# Nanobody mutations against a Gemmiger winged helix-turn-helix protein

The target is a winged helix-turn-helix domain-containing protein from Gemmiger.

Target sequence: MTTTEYQLFITLLDHSGHICSRNFLLASAWHITVPIQTRTVDVHIAKLRKKLDLGPDDLKTVMGRGYALSG

Starting nanobody, numbered sequentially along the chain: QVQLQESGGGLVQAGGSLRLSCAASGTSSRVLLEGWYRQAPGKERELVAGILKRGRTVYADSVKGRFTISRDNAKNTVYLQMNSLKPEDTAVYYCAVRQKDPDRPYYAKVYWGQGTQVTVSS

Co-folded model of the target and the binder:
């Protein structure tokens, strides 16, 4: 797990049970505070799912809202 | 109050092994992650390994396949077995516990041990 993958994971873990928006995740893990359209979060979510063997019920995509780690 | 006590550090030759222990007290049922971090002089503290409440493990890429994290629930103790040690593994190793903040749901609080020195000579 890279440093960025860890920061993304720990952000999701610290807020487990809540939906984290892509903009929130960009700010928390990448320190990008302006709204931008990017697949950076989506790519890293895919890396986390693979590396941690997480299913859709563990690390959820909530369409139009973001991602949530189950609580 | 959460208290963490590391032990098992020391001096070892490259290729050798060490086992670190982290005895915990005062932890709650809301533990999210227990882990080991390390900090070499002049560098940022970095994740080494972690174990989630359901037993799933995570490893930094630099230690994967060489280090193993495990836990003994009866002793409330987390272990880091470090094999095939390299000089670049030289650092102070810290255990940490992340648990839900009881006063702020959806936030975590991190508790750190005092650290144990690991020195790997070539």

Every structure and outcome here is a prediction model's view of the interface, not something measured in a lab.

## CDR3 and the target's Asp14 and His18

If you mutate the binder's Arg98 to Ile, predicted binding drops sharply. In the starting design, this CDR3 arginine lies against the target's Ile10 and forms a salt bridge with its Asp14. Isoleucine is hydrophobic, but it is shorter and uncharged, so the lost pairing with Asp14 is a likely cause. The mutant can't be placed on the target with confidence, and the start remains the working design.

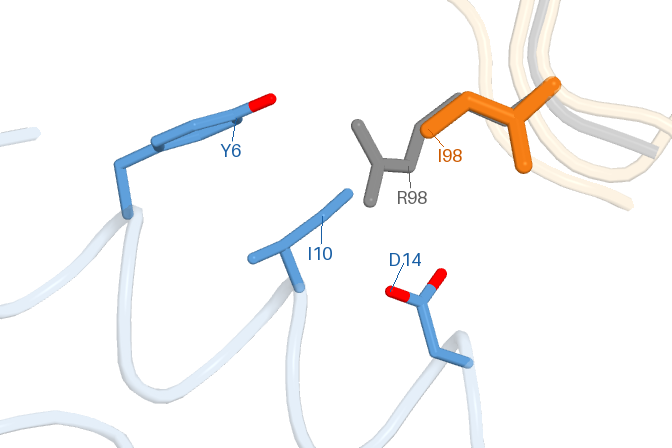
Arg98 to Ile, overlaid on the earlier pose near the target's Tyr6, Ile10 and Asp14, with the old side chain gray, the new one orange and target residues blue. Here and below, any dashes link polar atoms that lie close in one sampled model; the text follows the consensus of the predictions, so the two can differ.

Here's what Arg98 to Phe does to this binder: it lowers predicted affinity a great deal. A large ring could in principle cover the target's Ile10, but it offers Asp14 no charge, and again no reliable pose emerges. With both a branched and an aromatic replacement faring badly, I infer that hydrophobic bulk can't stand in for the arginine. Arg98 stays.

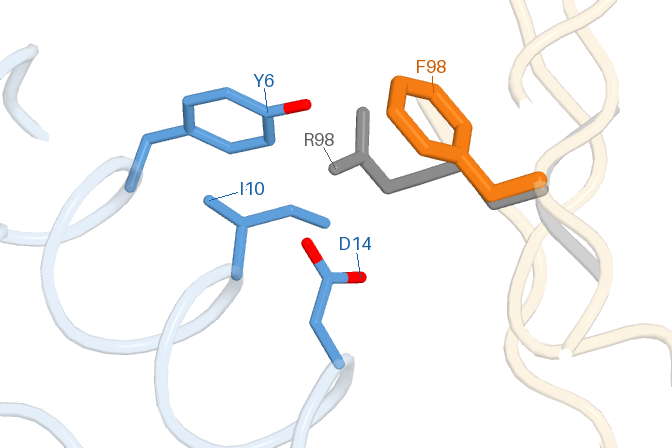
Arg98 to Phe, overlaid on the earlier pose near the target's Tyr6, Ile10 and Asp14.

The predicted effect of Tyr106 to Gly, judged against the working design, is about neutral. This CDR3 tyrosine rests on the target's His18. Glycine gives that up and hydrogen-bonds to the target's His15 through its own backbone, while the binder's Lys100 loses its bond to the backbone of target Ser16. The gains and losses may simply cancel, which suggests the ring is dispensable. The mutation isn't carried forward.

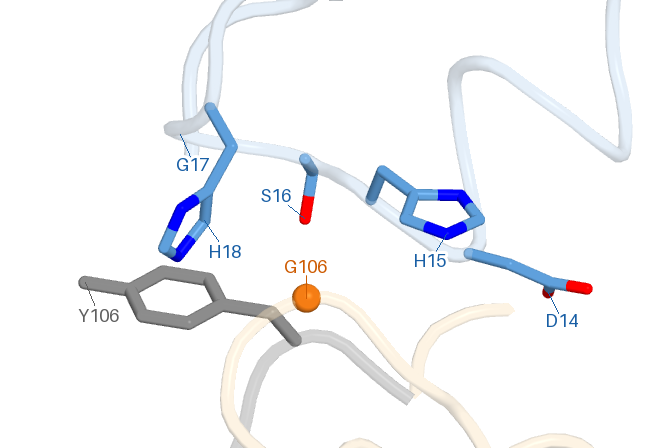
Tyr106 to Gly, with target residues Asp14 through His18.

## CDR2 and CDR3 on the target's helices and loops

If you change Val58 to Ile in CDR2, modelled binding goes up. Valine touches the target's Met1 and Leu52. Isoleucine keeps Met1 and trades Leu52 for the helix residues Tyr6 and Phe9. Elsewhere, the binder's own Leu52 loses its packing on target Leu13, and its Asp61 loses a salt bridge to target Lys51. The extra carbon probably fills this aromatic patch well enough to outweigh those losses. This mutant becomes the working design.

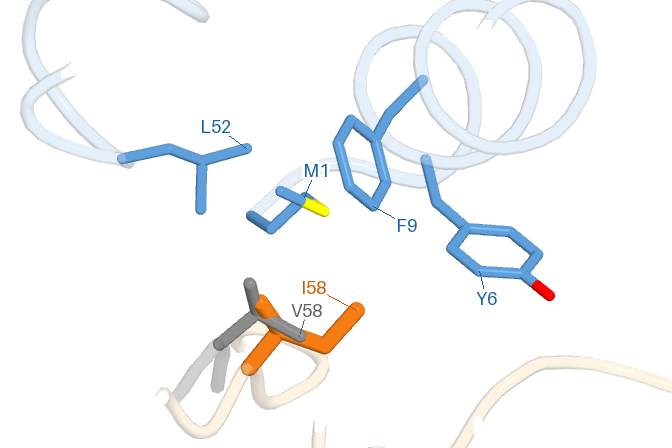
Val58 to Ile, with the target's Met1, Tyr6, Phe9 and Leu52.

Here's what Arg56 to Leu, Ile58 to Leu, Lys100 to Glu and Tyr106 to Asn do together: they lower predicted affinity. In CDR2, Leu56 still leans on the target's Leu52 but can't make the arginine's hydrogen bond to that backbone. Leu58 keeps target Phe9 and picks up Leu52, at the expense of Met1 and Tyr6.

In CDR3, Glu100 makes no lasting contact, where lysine bonded to both the side chain and backbone of target Ser16. Asn106 keeps target His18 but lets go of Gly17, which the tyrosine also touches in the working design. Losing hydrogen bonds could explain the decline, though no single mutation can be blamed. None is kept.

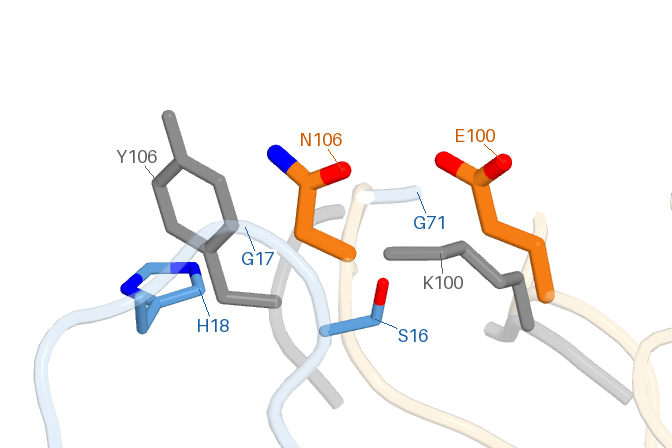
Tyr106 to Asn and Lys100 to Glu, with the target's Ser16, Gly17, His18 and Gly71.

Tyr106 to Ser has essentially no effect on computed binding relative to the working design. Serine keeps the contact with target His18, drops Gly17 and adds a bond from its backbone to His15. The binder's Lys100 also gains a hydrogen bond to the backbone of target Asp14. As with glycine, a small residue seems able to make up for the ring through polar contacts. The working design keeps Tyr106.

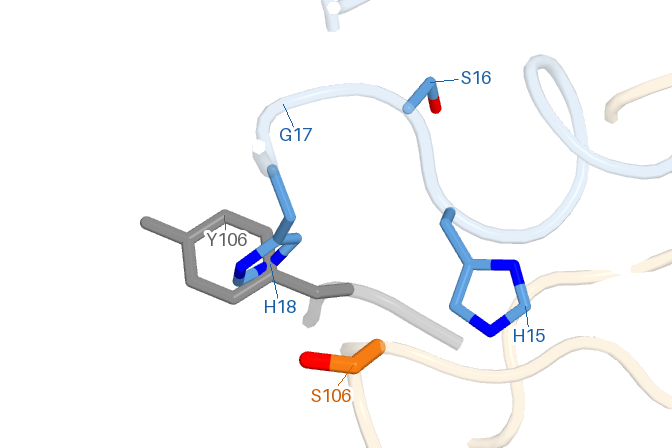
Tyr106 to Ser, with target residues His15 through His18.

## Around the target's Phe9, Leu13 and His15

If you swap Leu32 for Tyr in CDR1, expected binding falls steeply. Leucine sits against the target's Leu13, an ordinary pairing of aliphatic side chains. The tyrosine mutant has no dependable pose, so there are no new contacts to read. My guess is that a broad, rigid ring doesn't fit beside this helix. The mutation is set aside.

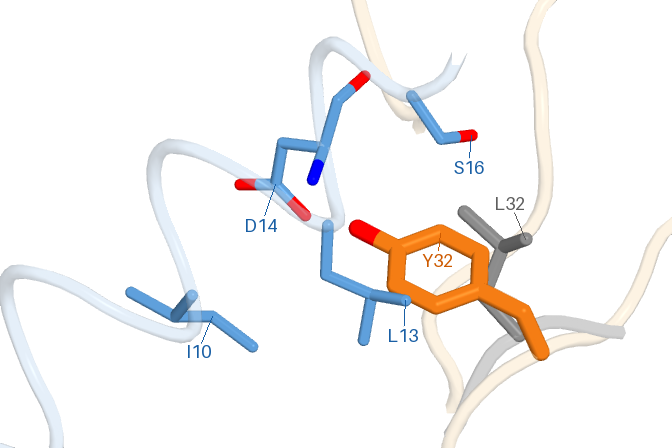
Leu32 to Tyr, overlaid on the earlier pose near the target's Ile10, Leu13, Asp14 and Ser16.

Here's what mutating the binder's Leu52 to Lys does: it weakens predicted affinity. This CDR2 leucine packs against target Phe9, whereas lysine only grazes Phe9, Leu13 and Leu69. The binder's Ile58 gains target Leu52, and its Asp61 recovers the salt bridge to Lys51. However, binder Arg56, Tyr106 and Tyr107 lose their packing on target Leu52, Gly17 and His15, respectively. A charge is probably a poor match for such nonpolar neighbors, and the leucine stays.

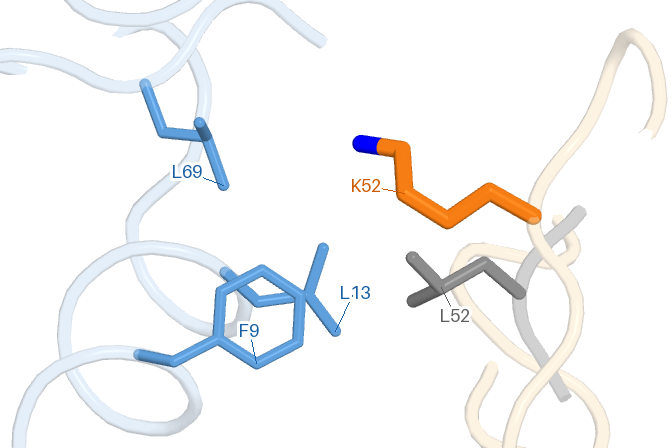
Binder Leu52 to Lys, with the target's Phe9, Leu13 and Leu69.

The combined effect of Leu32 to Gln, Arg98 to Asn, Tyr106 to Trp and Tyr107 to Val is a large reduction in predicted binding. The original residues contact a continuous stretch of the target: Leu32 at Leu13, Arg98 at Ile10 and Asp14, Tyr106 at Gly17 and His18, and Tyr107 at His15. The mutant has no trustworthy pose. Given the earlier results, I suspect the loss of Arg98, but the other mutations could contribute too. The working design is unchanged.

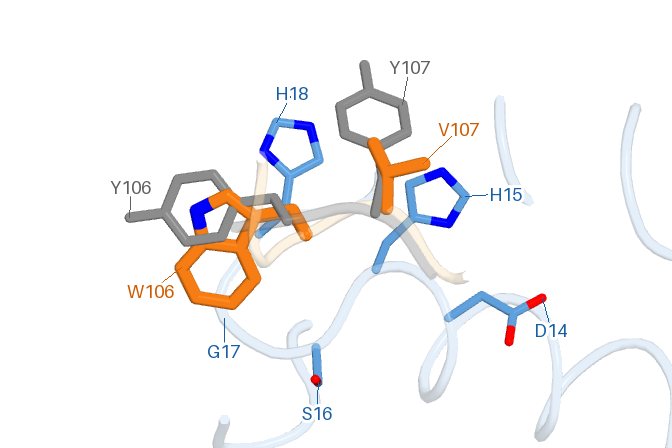
Tyr106 to Trp and Tyr107 to Val, overlaid on the earlier pose near target residues Asp14 through His18.

## The target's Asp53 to Asp58 loop and the neighboring helices

If you make Arg56 to Lys in CDR2, predicted binding goes up substantially. Arginine packs on the target's Leu52 and hydrogen-bonds to its backbone. With lysine the binder shifts, and the side chain engages the adjoining target loop. It bonds to the backbone of Asp53, lies against Leu54 and Asp58, and forms a salt bridge with Asp58.

The shift also changes other contacts. Binder Ile58 moves off target Met1 and Tyr6 and onto Leu52, and framework Leu47 leaves Tyr6. Framework Lys64 gains a hydrogen bond to the backbone of target Lys51, and binder Tyr106 now touches His15. The gain plausibly reflects both the new charge pair and the overall reseating. This is the new working design.

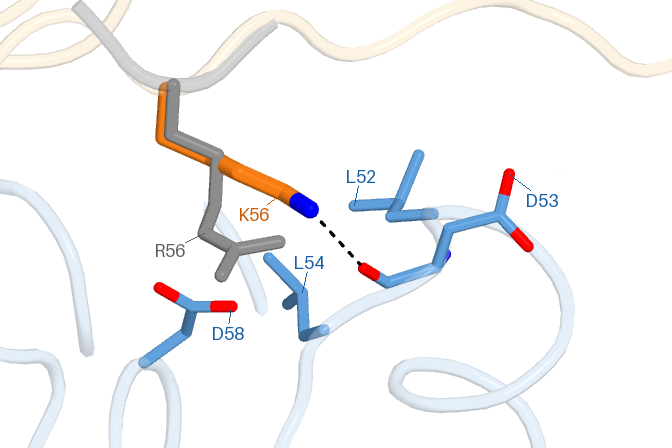
Arg56 to Lys, with the old binder overlaid on the new pose near the target's Leu52, Asp53, Leu54 and Asp58.

Here's what the binder mutations Leu52 to Phe, Lys53 to Arg, Lys56 to Arg and Lys100 to Arg do as a set: they reduce modelled affinity. Phe52 covers the target's Phe9, Leu13, Leu69 and Gly71, where leucine now only brushes Phe9 and Leu13. Arg100 bonds to the backbones of target Asp14 and Ser16, which lysine hardly reaches in this pose. Binder Leu33 also picks up Phe9.

On the other side, Arg53 loses the lysine's contact with target Gly71. Arg56 keeps the Asp53 hydrogen bond and Asp58 salt bridge but no longer packs on Leu54. The interface looks richer overall, so the contacts don't explain the decline, and the set is dropped.

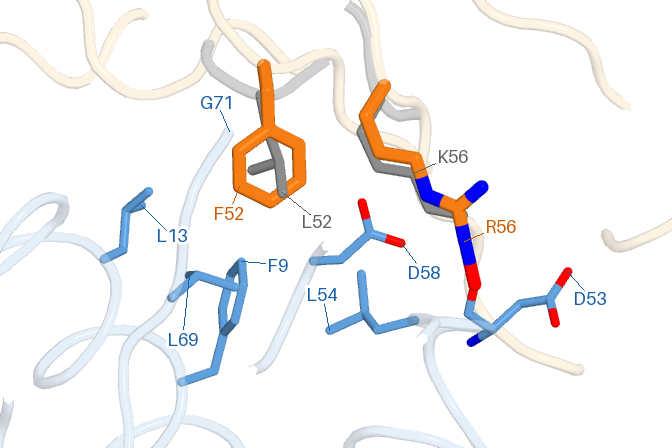
Binder Lys56 to Arg and Leu52 to Phe, with the target's Phe9, Leu13, Asp53, Leu54, Asp58, Leu69 and Gly71.

The computed effect of Leu32 to Lys, set against the working design, is roughly nil. Lysine preserves the packing on target Leu13 and adds hydrogen bonds to the Leu13 backbone and to Ser16. Its flexible chain presumably fits where the tyrosine ring may not, while the new bonds might only repay the cost of shedding water. The mutant isn't adopted.

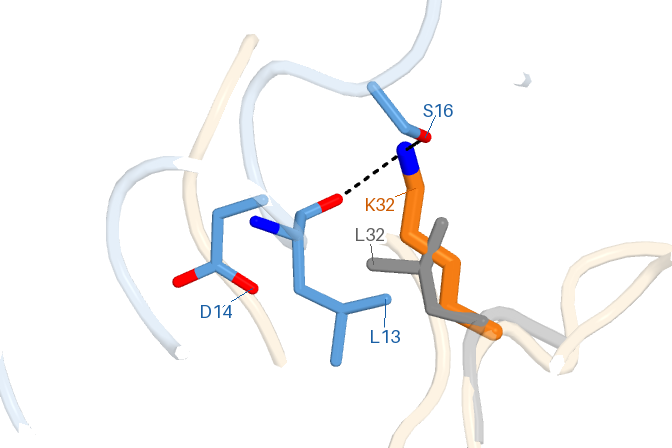
Leu32 to Lys, with the target's Leu13, Asp14 and Ser16.

If you turn Lys56 into Asp, predicted binding falls a long way. The contacts with the target's Asp53, Leu54 and Asp58 disappear, and aspartate finds no stable partner. The pose shifts as well: binder Leu47 returns to target Tyr6, and Ile58 leaves Leu52 for Met1 and Tyr6. Binder Leu33 loses target Leu13, and Lys64 loses its bond to Lys51. A short acidic side chain is probably repelled by this acidic loop, so Lys56 stays.

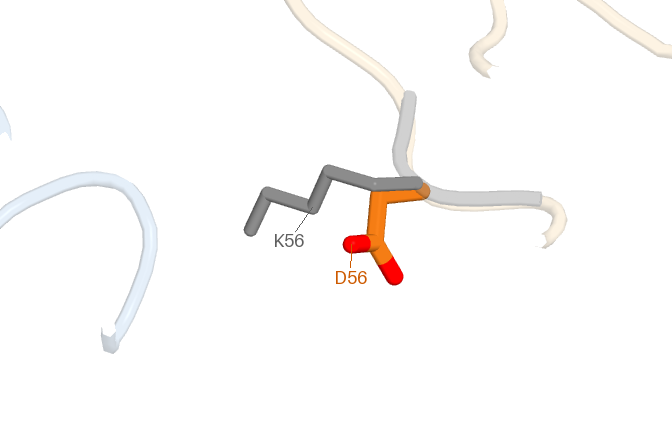
Lys56 to Asp, with the old binder overlaid on the new pose and no target residue close enough to draw.

Here's what Ile58 to Lys does: it cuts expected affinity severely. In the working design, isoleucine nestles against the target's Phe9 and Leu52, and with lysine there is no convincing pose. The acidic loop is nearby, but this position faces hydrophobic side chains, where burying a charge is likely to be costly. Ile58 is retained.

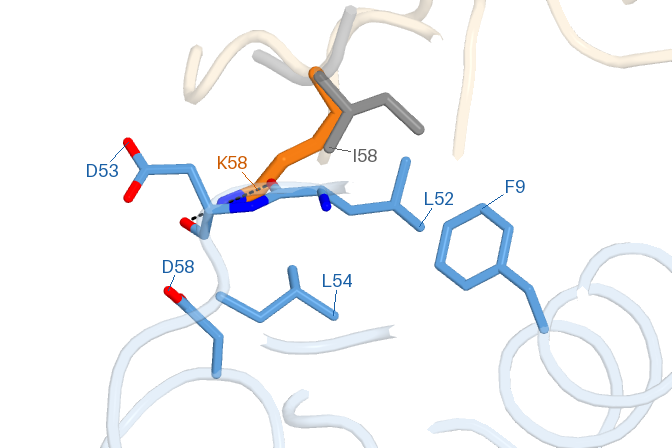
Ile58 to Lys, with the target's Phe9, Leu52, Asp53, Leu54 and Asp58.

## CDR1 and CDR3 beside the target's Leu13 and Asp14

The effect of making Arg30 to Asp, Leu32 to Lys, Tyr107 to Glu and Ala108 to Gly together is an improvement in predicted binding. In CDR1, position 30 makes no steady contact before or after. Lys32 keeps the leucine's packing on target Leu13, extends it to Asp14 and hydrogen-bonds to Ser16.

In CDR3, Glu107 skims target Asp14, where the tyrosine has no persistent contact in the current pose. Gly108 bonds to Asp14 through its backbone, whereas alanine only grazed it. Removing that methyl may let the loop come closer. Still, Lys32 alone was neutral and the others aren't tested separately, so the credit belongs to the group. All four enter the working design.

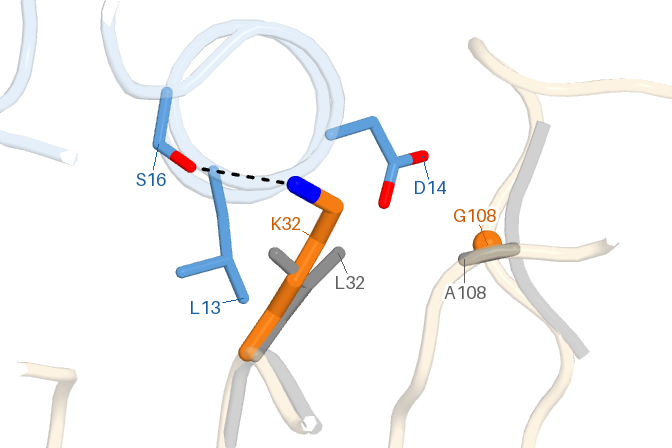
Leu32 to Lys and Ala108 to Gly, with the target's Leu13, Asp14 and Ser16.

If you mutate Leu33 to Arg in CDR1, modelled binding drops heavily. Leucine packs against the target's Leu13, and the arginine mutant can't be positioned with any certainty. Although neighboring position 32 accepts a charge, position 33 lies near target Phe9 and Ile10, a patch that probably has trouble accommodating a long, charged side chain. Leu33 stays.

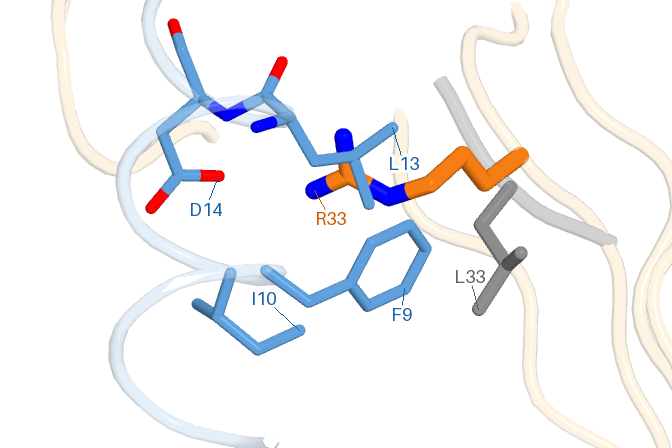
Leu33 to Arg, overlaid on the earlier pose near the target's Phe9, Ile10, Leu13 and Asp14.

Here's what Ser28 to Asn does to this binder: it leaves predicted affinity about where it was. Neither side chain at this CDR1 position keeps contact with the target, so exchanging one small polar residue for another probably matters little. The working design keeps serine.

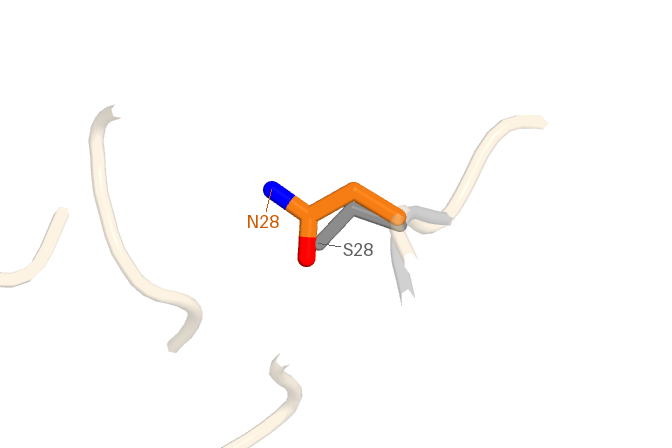
Ser28 to Asn, with no target residue close enough to draw.

## The whole interface

The best design overall carries Arg30 to Asp, Leu32 to Lys, Arg56 to Lys, Val58 to Ile, Tyr107 to Glu and Ala108 to Gly. It is predicted to bind far better than the start, with a confidently modelled interface.

Final sequence: QVQLQESGGGLVQAGGSLRLSCAASGTSSDVKLEGWYRQAPGKERELVAGILKRGKTIYADSVKGRFTISRDNAKNTVYLQMNSLKPEDTAVYYCAVRQKDPDRPYEGKVYWGQGTQVTVSS

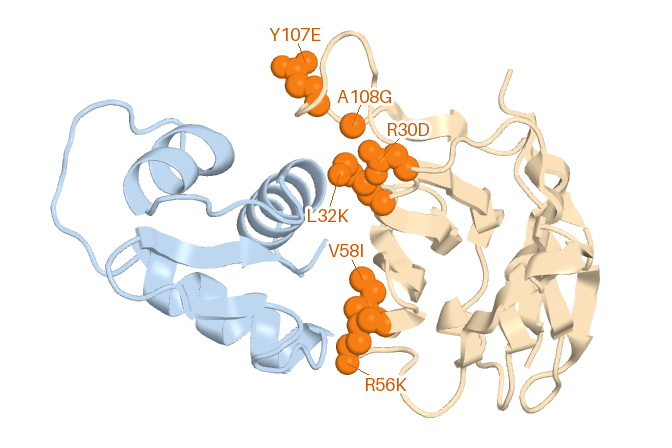
The final complex, with the target pale blue, the binder pale orange and side chains that differ from the start as orange spheres.

The predictions favor a hydrophobic center flanked by positive charges. In the center, the target's Phe9, Leu13 and Leu52 suit aliphatic side chains, here the binder's Leu33 and Ile58. On one flank, binder Arg98 spans target Ile10 and Asp14. On the other, binder Lys56 pairs with target Asp58 and the Asp53 backbone.

Around these, framework Tyr37 packs on and hydrogen-bonds to target Tyr6, and Lys64 bonds to the Lys51 backbone, though neither is mutated here. Binder position 32 accepts leucine or lysine, and Lys32 and Gly108 belong to a favored combination at the target's Leu13, Asp14 and Ser16. Binder positions 28 and 106 look forgiving.

In the binder, the predictions argue against replacing Arg98 with a hydrophobic residue, putting an acid at 56, placing a bulky ring at 32, or bringing a positive charge into the nonpolar positions 33, 52 and 58.